# Designing a minibinder for a bacterial LUD domain-containing protein

The target was a LUD domain-containing protein from bacteria: MSKFWSKIFRKKTALKENIDEEERGPHMPPKELPIEQSFAQKFTACGGKFVYCEKIQDAKDAFNSIIKQYPSEIRELFCLDPILAQKLDVGITLTKTNLNAKAMLCSCESIVAYDGSIVVCERQLGSNKLADLPETLIVIAGTRQFSQTVSEGLKSIKNRYSDNIPLNITSIKQFKPDVISDENYLNYGSSVKEVYLLLLEDFS

The starting minibinder: MRRRRPRRIIIFMIAGETFALVGDELYRLRSERRGDEVTVTLFDPDGRPVARATVPDGAPFAQLIRALARHFRPPRRR

A model of the two together, with the target as the first chain:
Amino acid sequence: MSKFWSKIFRKKTALKENIDEEERGPHMPPKELPIEQSFAQKFTACGGKFVYCEKIQDAKDAFNSIIKQYPSEIRELFCLDPILAQKLDVGITLTKTNLNAKAMLCSCESIVAYDGSIVVCERQLGSNKLADLPETLIVIAGTRQFSQTVSEGLKSIKNRYSDNIPLNITSIKQFKPDVISDENYLNYGSSVKEVYLLLLEDFS
Amino acid sequence: MRRRRPRRIIIFMIAGETFALVGDELYRLRSERRGDEVTVTLFDPDGRPVARATVPDGAPFAQLIRALARHFRPPRRR
């Protein structure tokens, strides 16, 4: 692993550049982007960390790079989805109960292009409150999970699980920013997470 | 061997920077819009270009990856 990895994963300069948003405003709307690019821009503008993985091996390599950046060895990975962990060849001991683990691996129900958010439910969270889960979420998503809006994402969940709609549907949209302002403090309380989204082509 | 396997490229967008991981080496990605097209260049740590591709503005990541991999020239070994 090159020395650049530690600088990249801990660098905060990009969120300052996101503060330098275009001065176009509503009178000069930006050109509409395809859903992939729209999501990536919104997600990273909200402080998310985006990774595009063409193949499953790329997702394995990205996952390992993320895990190795932490100063101390991660001994347990919070994960309620052992099949997902198996697909990534995770070598770290899994836990379904240790909420003090440094990181969590999960799937999602939808990734929303309009606001860069990720929709999860009890299928990802189990019986846990999002605020009580590990500070770092490593979310695996496939390119078929895009929605334009949160309403579309919710509709897709209802259609997918029509006989047993999952509980605890939650939109994750406020990620660990460089600066938490006084205005945003109450909204960020116990639910602010560092979020990596690994977008995997053809993930099923 | 008749053909080399396509190089695997992983795109990272973190902290306002865009990088490409190719094998075990990390390259900085820069883009330049020219009308309806975007020219994308990968740079090694010394600032030398190692790949350049032009794709339509807003092209899917998969199209960008394939174009960069086709033109990738790794730095000379020391």

Every structure and outcome here was computed, with each mutation's effect inferred from a predicted interface and never measured.

1. With alanine 15 to lysine, glutamate 17 to valine, leucine 21 to tyrosine and isoleucine 65 to tyrosine in place, the binder was predicted to bind far worse. No reliable pose emerged. The binder's Glu17 had formed a salt bridge with target Lys11, which valine cannot do, and its Ile65 had rested on target Tyr52, where a ring may have been too bulky. Neither cause was isolated, and the starting design remained the current lead.

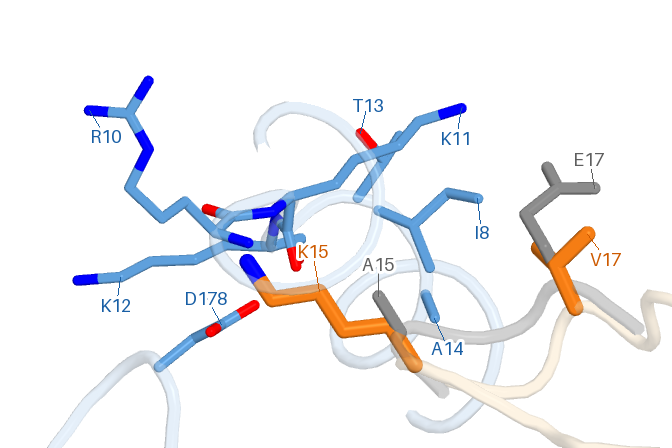
Alanine 15 to lysine and glutamate 17 to valine, overlaid on the starting pose near target Lys11 and Ala14, with old side chains gray, new ones orange and target residues blue. The close-ups each come from a single predicted structure, whose polar contacts are dashed; the discussion ignores those that don't recur across predictions.

2. For modelled binding, combining phenylalanine 12 to glutamine, glutamate 17 to aspartate, leucine 21 to arginine and alanine 62 to methionine was very harmful. The mutant could not be placed with confidence. The binder's Phe12, on its first strand, had lain against target Trp5 and Val51. Polar glutamine is a poor match for such greasy partners, though the other mutations may have contributed.

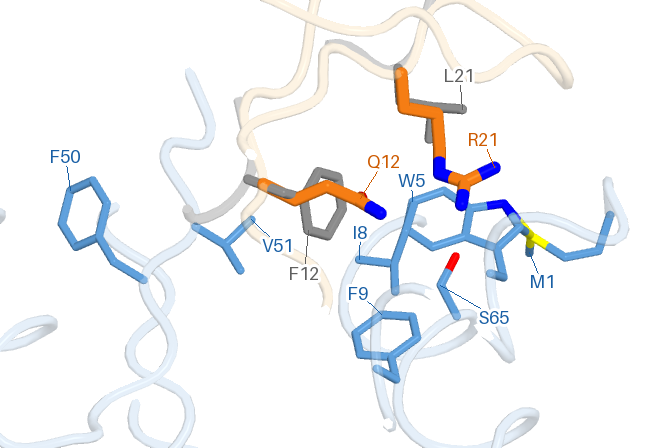
Phenylalanine 12 to glutamine and leucine 21 to arginine, overlaid on the lead's pose near target Trp5, Val51 and Ser65.

3. Owing to isoleucine 10 to glutamine, isoleucine 14 to leucine, phenylalanine 61 to leucine and alanine 62 to aspartate, the predicted complex weakened greatly and had no dependable pose. The binder's Ile10 had touched target Asp58, and its Ile14 had met target Ile8, Phe9 and Lys49. Its helix residue Phe61 had covered target Glu36, Ala40, Phe50 and Tyr52. Leucine probably could not fill that space, and the new aspartate brought charge close to the same acidic neighborhood.

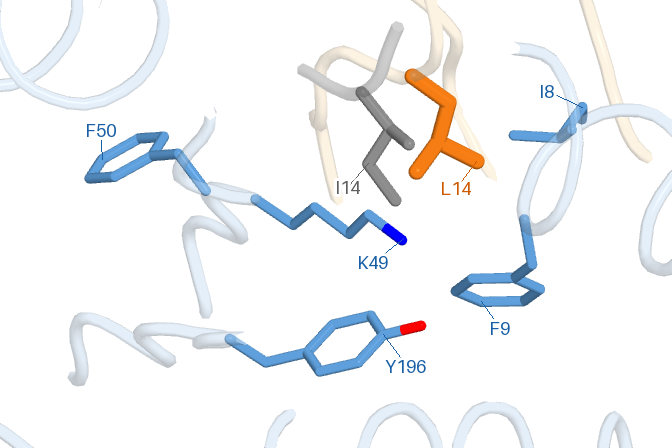
Isoleucine 14 to leucine, overlaid on the lead's pose near target Ile8, Phe9 and Lys49.

4. Adding proline 60 to leucine was expected to make binding much weaker. This loop proline, just before the binder's helix, had only grazed target Glu36 and Gln37, and leucine grazed Glu36 alone. Yet the pose moved. The binder's Met13 traded target Thr44 for Gln41, its Ile65 picked up target Glu54, and its Arg66 lost the salt bridge to that glutamate. Proline's rigidity may have held the start of the helix in position.

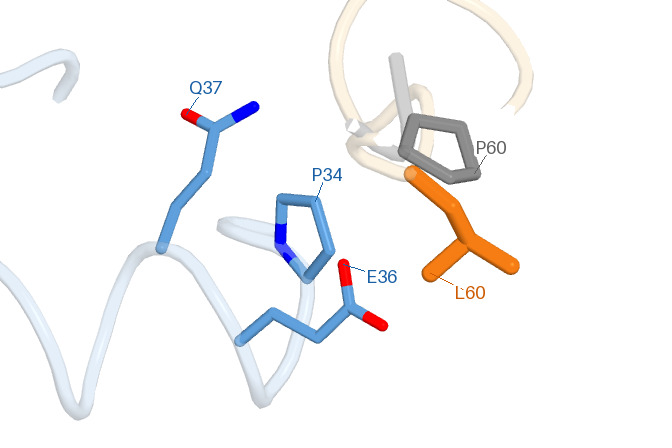
Proline 60 to leucine beside target Pro34, Glu36 and Gln37.

5. The isoleucine 11 to leucine mutant showed better predicted binding and became the current lead. Either residue, on the binder's first strand, made a backbone hydrogen bond with target Tyr52. The differences lay elsewhere: the binder's Phe61 gained target Gln37, its Met13 lost target Thr44, and its Glu17 no longer sat near the target's like-charged Glu17. Moving the branch point away from the backbone may have let the binder settle more comfortably.

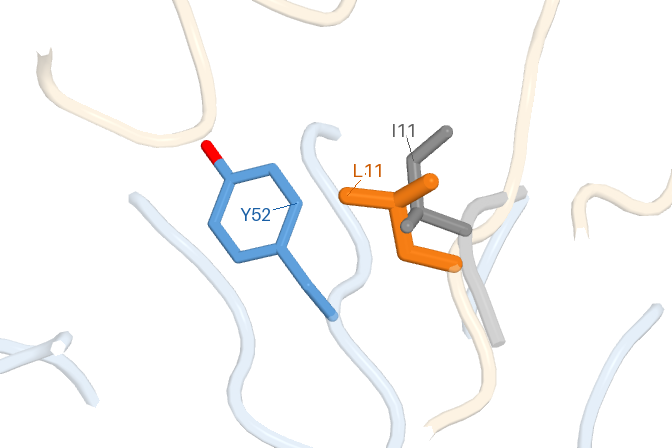
Isoleucine 11 to leucine beside target Tyr52.

6. In the mutant with glycine 16 to leucine, aspartate 24 to glutamate, glutamate 25 to arginine and alanine 59 to histidine, the binder's computed hold was far weaker. Its position on the target became uncertain. Of these residues only Ala59 had made steady contact, a backbone hydrogen bond to target Gln37. Histidine might have crowded that spot, or the loop at 16 might have needed glycine's flexibility.

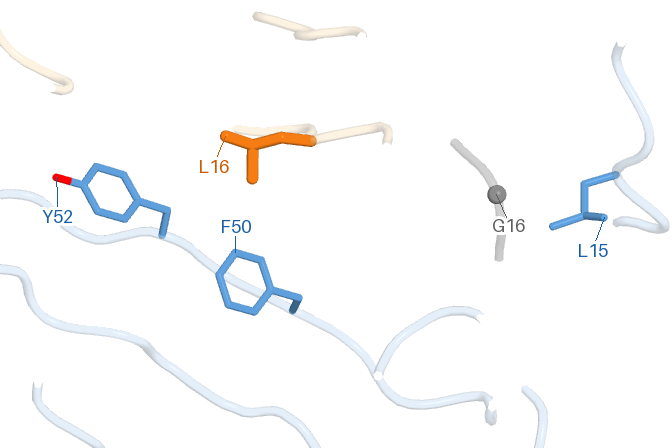
Glycine 16 to leucine, overlaid on the lead's pose near target Leu15, Phe50 and Tyr52.

7. With arginine 8 to methionine, glutamate 17 to glutamine, leucine 21 to isoleucine and glycine 58 to leucine in place, the binder was predicted to bind much worse. Methionine touched target Gln57 and Asp58 but could not replace arginine's salt bridges to target Asp58 and Asp61. The pose shifted: binder residue 21 moved from target Trp5 to Phe4, the new Leu58 met target Leu33 and Pro34, and the binder's Phe12 gained target Ile8 while its Phe61 lost target Ala40. The added greasy contacts apparently did not repay the losses.

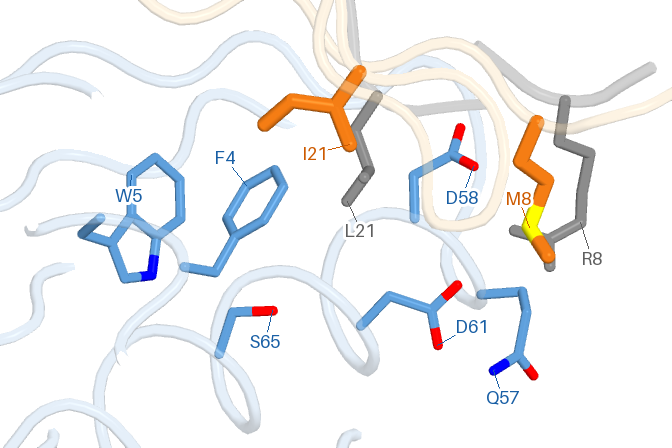
Arginine 8 to methionine and leucine 21 to isoleucine among target Phe4, Trp5, Asp58 and Asp61.

8. For predicted binding, combining leucine 11 to isoleucine, alanine 15 to serine, glycine 58 to alanine and phenylalanine 61 to arginine was severely harmful. No trustworthy pose remained. Isoleucine at 11 had been tolerated in the starting design, so arginine was the likelier culprit. It put a flexible, charged side chain where the binder's ring had fitted against target Ala40, Phe50 and Tyr52.

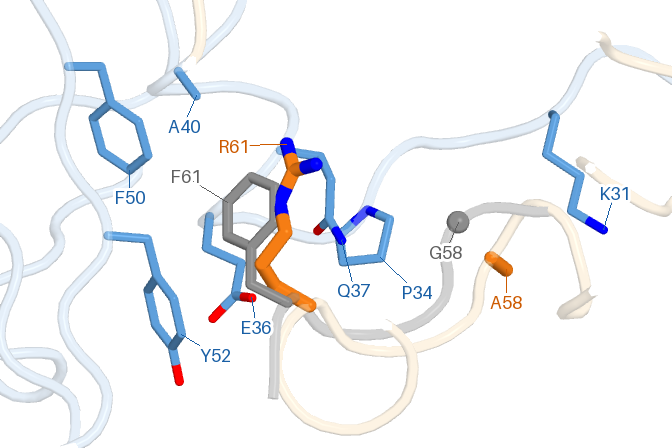
Phenylalanine 61 to arginine and glycine 58 to alanine, overlaid on the lead's pose near target Glu36, Phe50 and Tyr52.

9. Owing to leucine 11 to glycine, isoleucine 14 to aspartate, leucine 21 to tryptophan and glycine 35 to asparagine, the modelled complex weakened sharply and lacked a credible pose. Glycine could have loosened the binder strand that paired with target Tyr52. Aspartate placed a charge where the binder's Ile14 had touched target Phe9 and Lys49, and tryptophan added bulk where its Leu21 had met target Trp5. Their effects could not be separated.

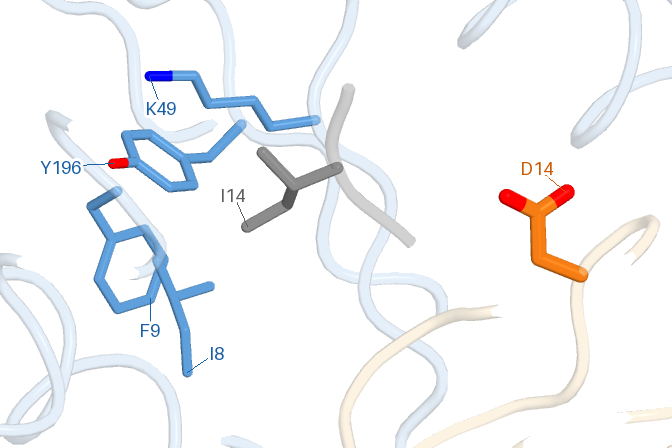
Isoleucine 14 to aspartate, overlaid on the lead's pose near target Ile8, Phe9 and Lys49.

10. Adding leucine 11 to methionine, phenylalanine 12 to methionine, glycine 16 to glutamate and glutamate 17 to alanine was expected to make binding far weaker. The mutant found no convincing position. The binder's Phe12 had been nestled against target Trp5, Val51 and Ala62. Methionine is also hydrophobic, so the ring's flat shape may have mattered, although losing the loop glycine was another possible cause.

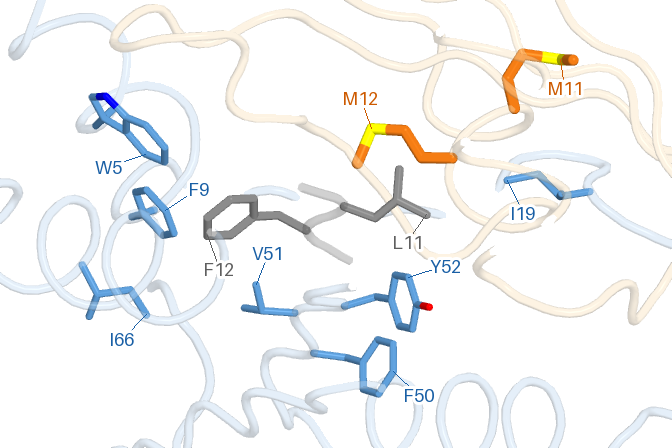
Phenylalanine 12 to methionine and leucine 11 to methionine, overlaid on the lead's pose near target Trp5, Val51 and Tyr52.

11. The mutant with alanine 15 to isoleucine, phenylalanine 19 to tyrosine, phenylalanine 61 to isoleucine and isoleucine 65 to methionine showed much poorer predicted binding. Its pose was unreliable. The binder's Phe19 had touched target Ile8, while its Phe61 and Ile65 had shared target Tyr52. Like leucine and arginine before it, isoleucine removed the ring at 61, hinting that this site favored an aromatic residue.

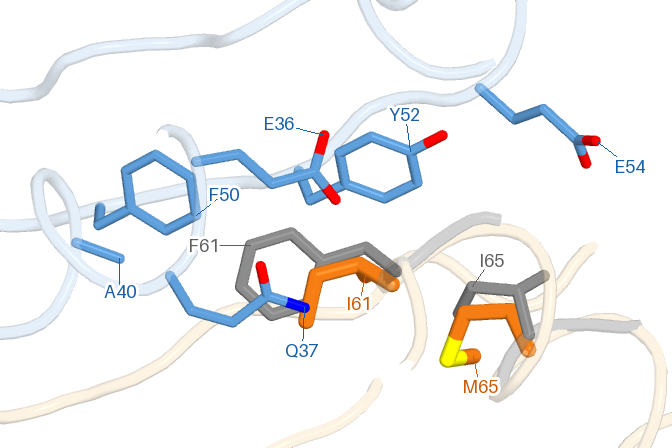
Phenylalanine 61 to isoleucine and isoleucine 65 to methionine, overlaid on the lead's pose near target Phe50, Tyr52 and Glu54.

12. In the mutant with aspartate 24 to serine, phenylalanine 43 to tyrosine, proline 45 to glutamate and isoleucine 65 to valine, the binder's computed hold was stronger. All four were carried into the current lead. Only position 65 steadily touched the target, and valine kept isoleucine's contact with target Tyr52. The binder's Arg66 now also lay against target Glu54. A shorter side chain may have let the helix sit closer, but no single mutation could be credited.

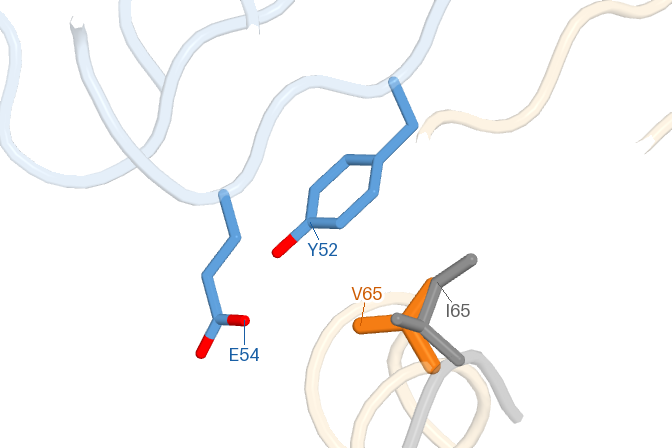
Isoleucine 65 to valine beside target Tyr52 and Glu54.

13. With arginine 7 to proline, leucine 26 to methionine, valine 55 to leucine and histidine 71 to aspartate in place, the binder was predicted to bind better. This mutant became the current lead. On the binder's third strand, Met26 kept leucine's contacts with target Phe4 and Ile8 and also reached Trp5. A longer, flexible side chain plausibly suited that hydrophobic helix face. The other three made no steady contact but may have helped indirectly.

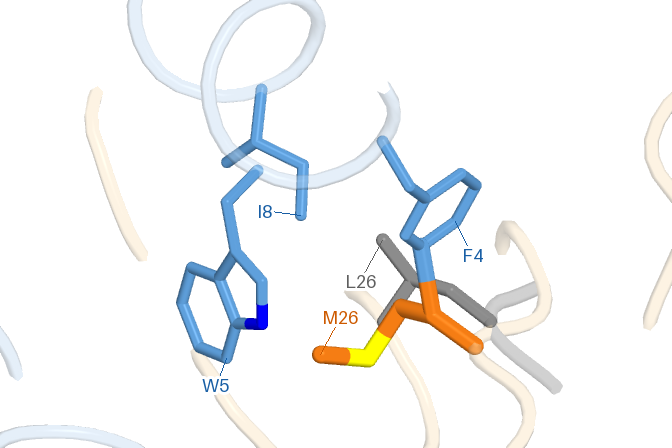
Leucine 26 to methionine beside target Phe4, Trp5 and Ile8.

14. For modelled binding, phenylalanine 19 to tyrosine was essentially inconsequential, and the current lead stood. On the binder's second strand, tyrosine kept the contact with target Ile8 but lost the one with Phe4. Its tolerance here suggested that other mutations had caused the drop in mutant 11.

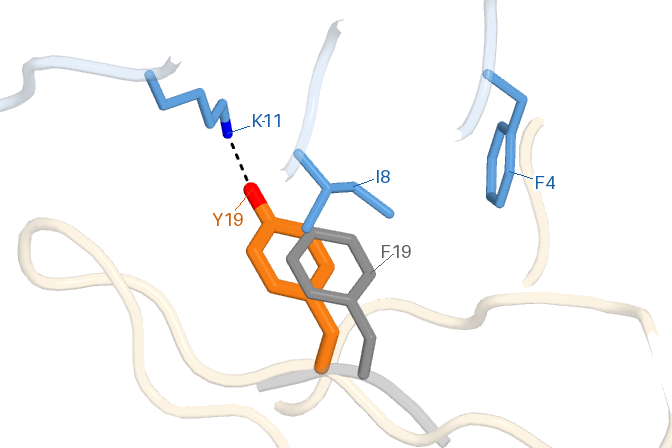
Phenylalanine 19 to tyrosine near target Phe4, Ile8 and Lys11.

15. Owing to arginine 8 to valine, leucine 11 to isoleucine, phenylalanine 19 to leucine and leucine 21 to isoleucine, the predicted complex weakened drastically and could not be confidently posed. As in mutant 7, the binder gave up the charge that paired with target Asp58 and Asp61. It also lost a ring against target Phe4 and Ile8 and reversed the favorable mutation at 11, so the costs may have added up.

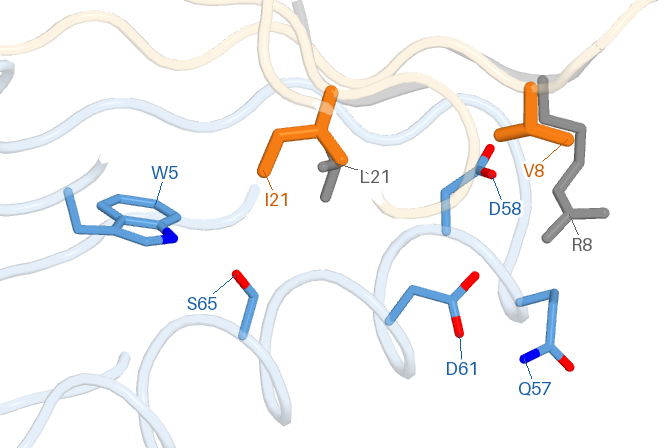
Arginine 8 to valine and leucine 21 to isoleucine, overlaid on the lead's pose near target Trp5, Asp58 and Asp61.

The best design was mutant 13, which also carried the mutations of mutants 5 and 12. It had a confidently modelled interface and was predicted to bind far better than the start.

Its sequence: MRRRRPPRIILFMIAGETFALVGSEMYRLRSERRGDEVTVTLYDEDGRPVARATLPDGAPFAQLVRALARDFRPPRRR

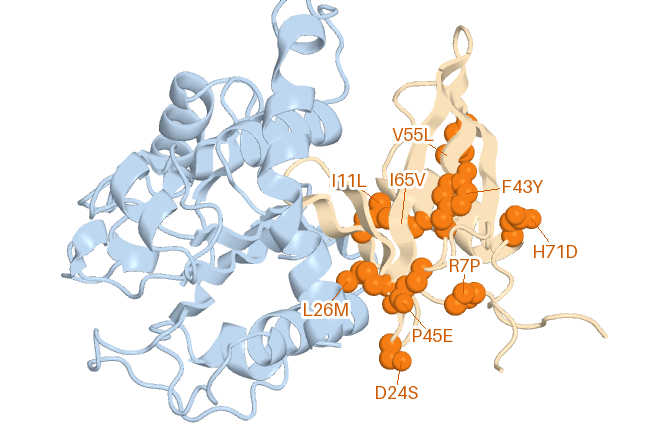
The final complex, with the target pale blue, the binder pale orange and side chains that differ from the start as orange spheres.

The predictions favored a binder strand pairing with the target's strand, through backbone hydrogen bonds from Leu11 to target Tyr52 and from Met13 to target Phe50. Leucine did better than isoleucine at 11. Hydrophobic side chains at binder positions 12, 14, 19 and 26 covered the target's Phe4, Trp5, Ile8 and Phe9. The best design used phenylalanine, isoleucine, phenylalanine and methionine there, and tyrosine served about as well at 19.

On the binder's helix, the predictions favored phenylalanine at 61 against target Ala40, Phe50 and Tyr52, with compact Ala62 and Val65 beside that tyrosine. Positive charges completed the interface, with binder Arg8 meeting target Asp58 and Asp61, and binder Arg66 meeting target Glu54.

The clearest thing to avoid was replacing the binder's Pro60, where leucine alone was very costly in the model. Removing the ring at 12 or 61, the charge at 8 or the glycine at 16 or 58 also accompanied large predicted losses, though always alongside other mutations.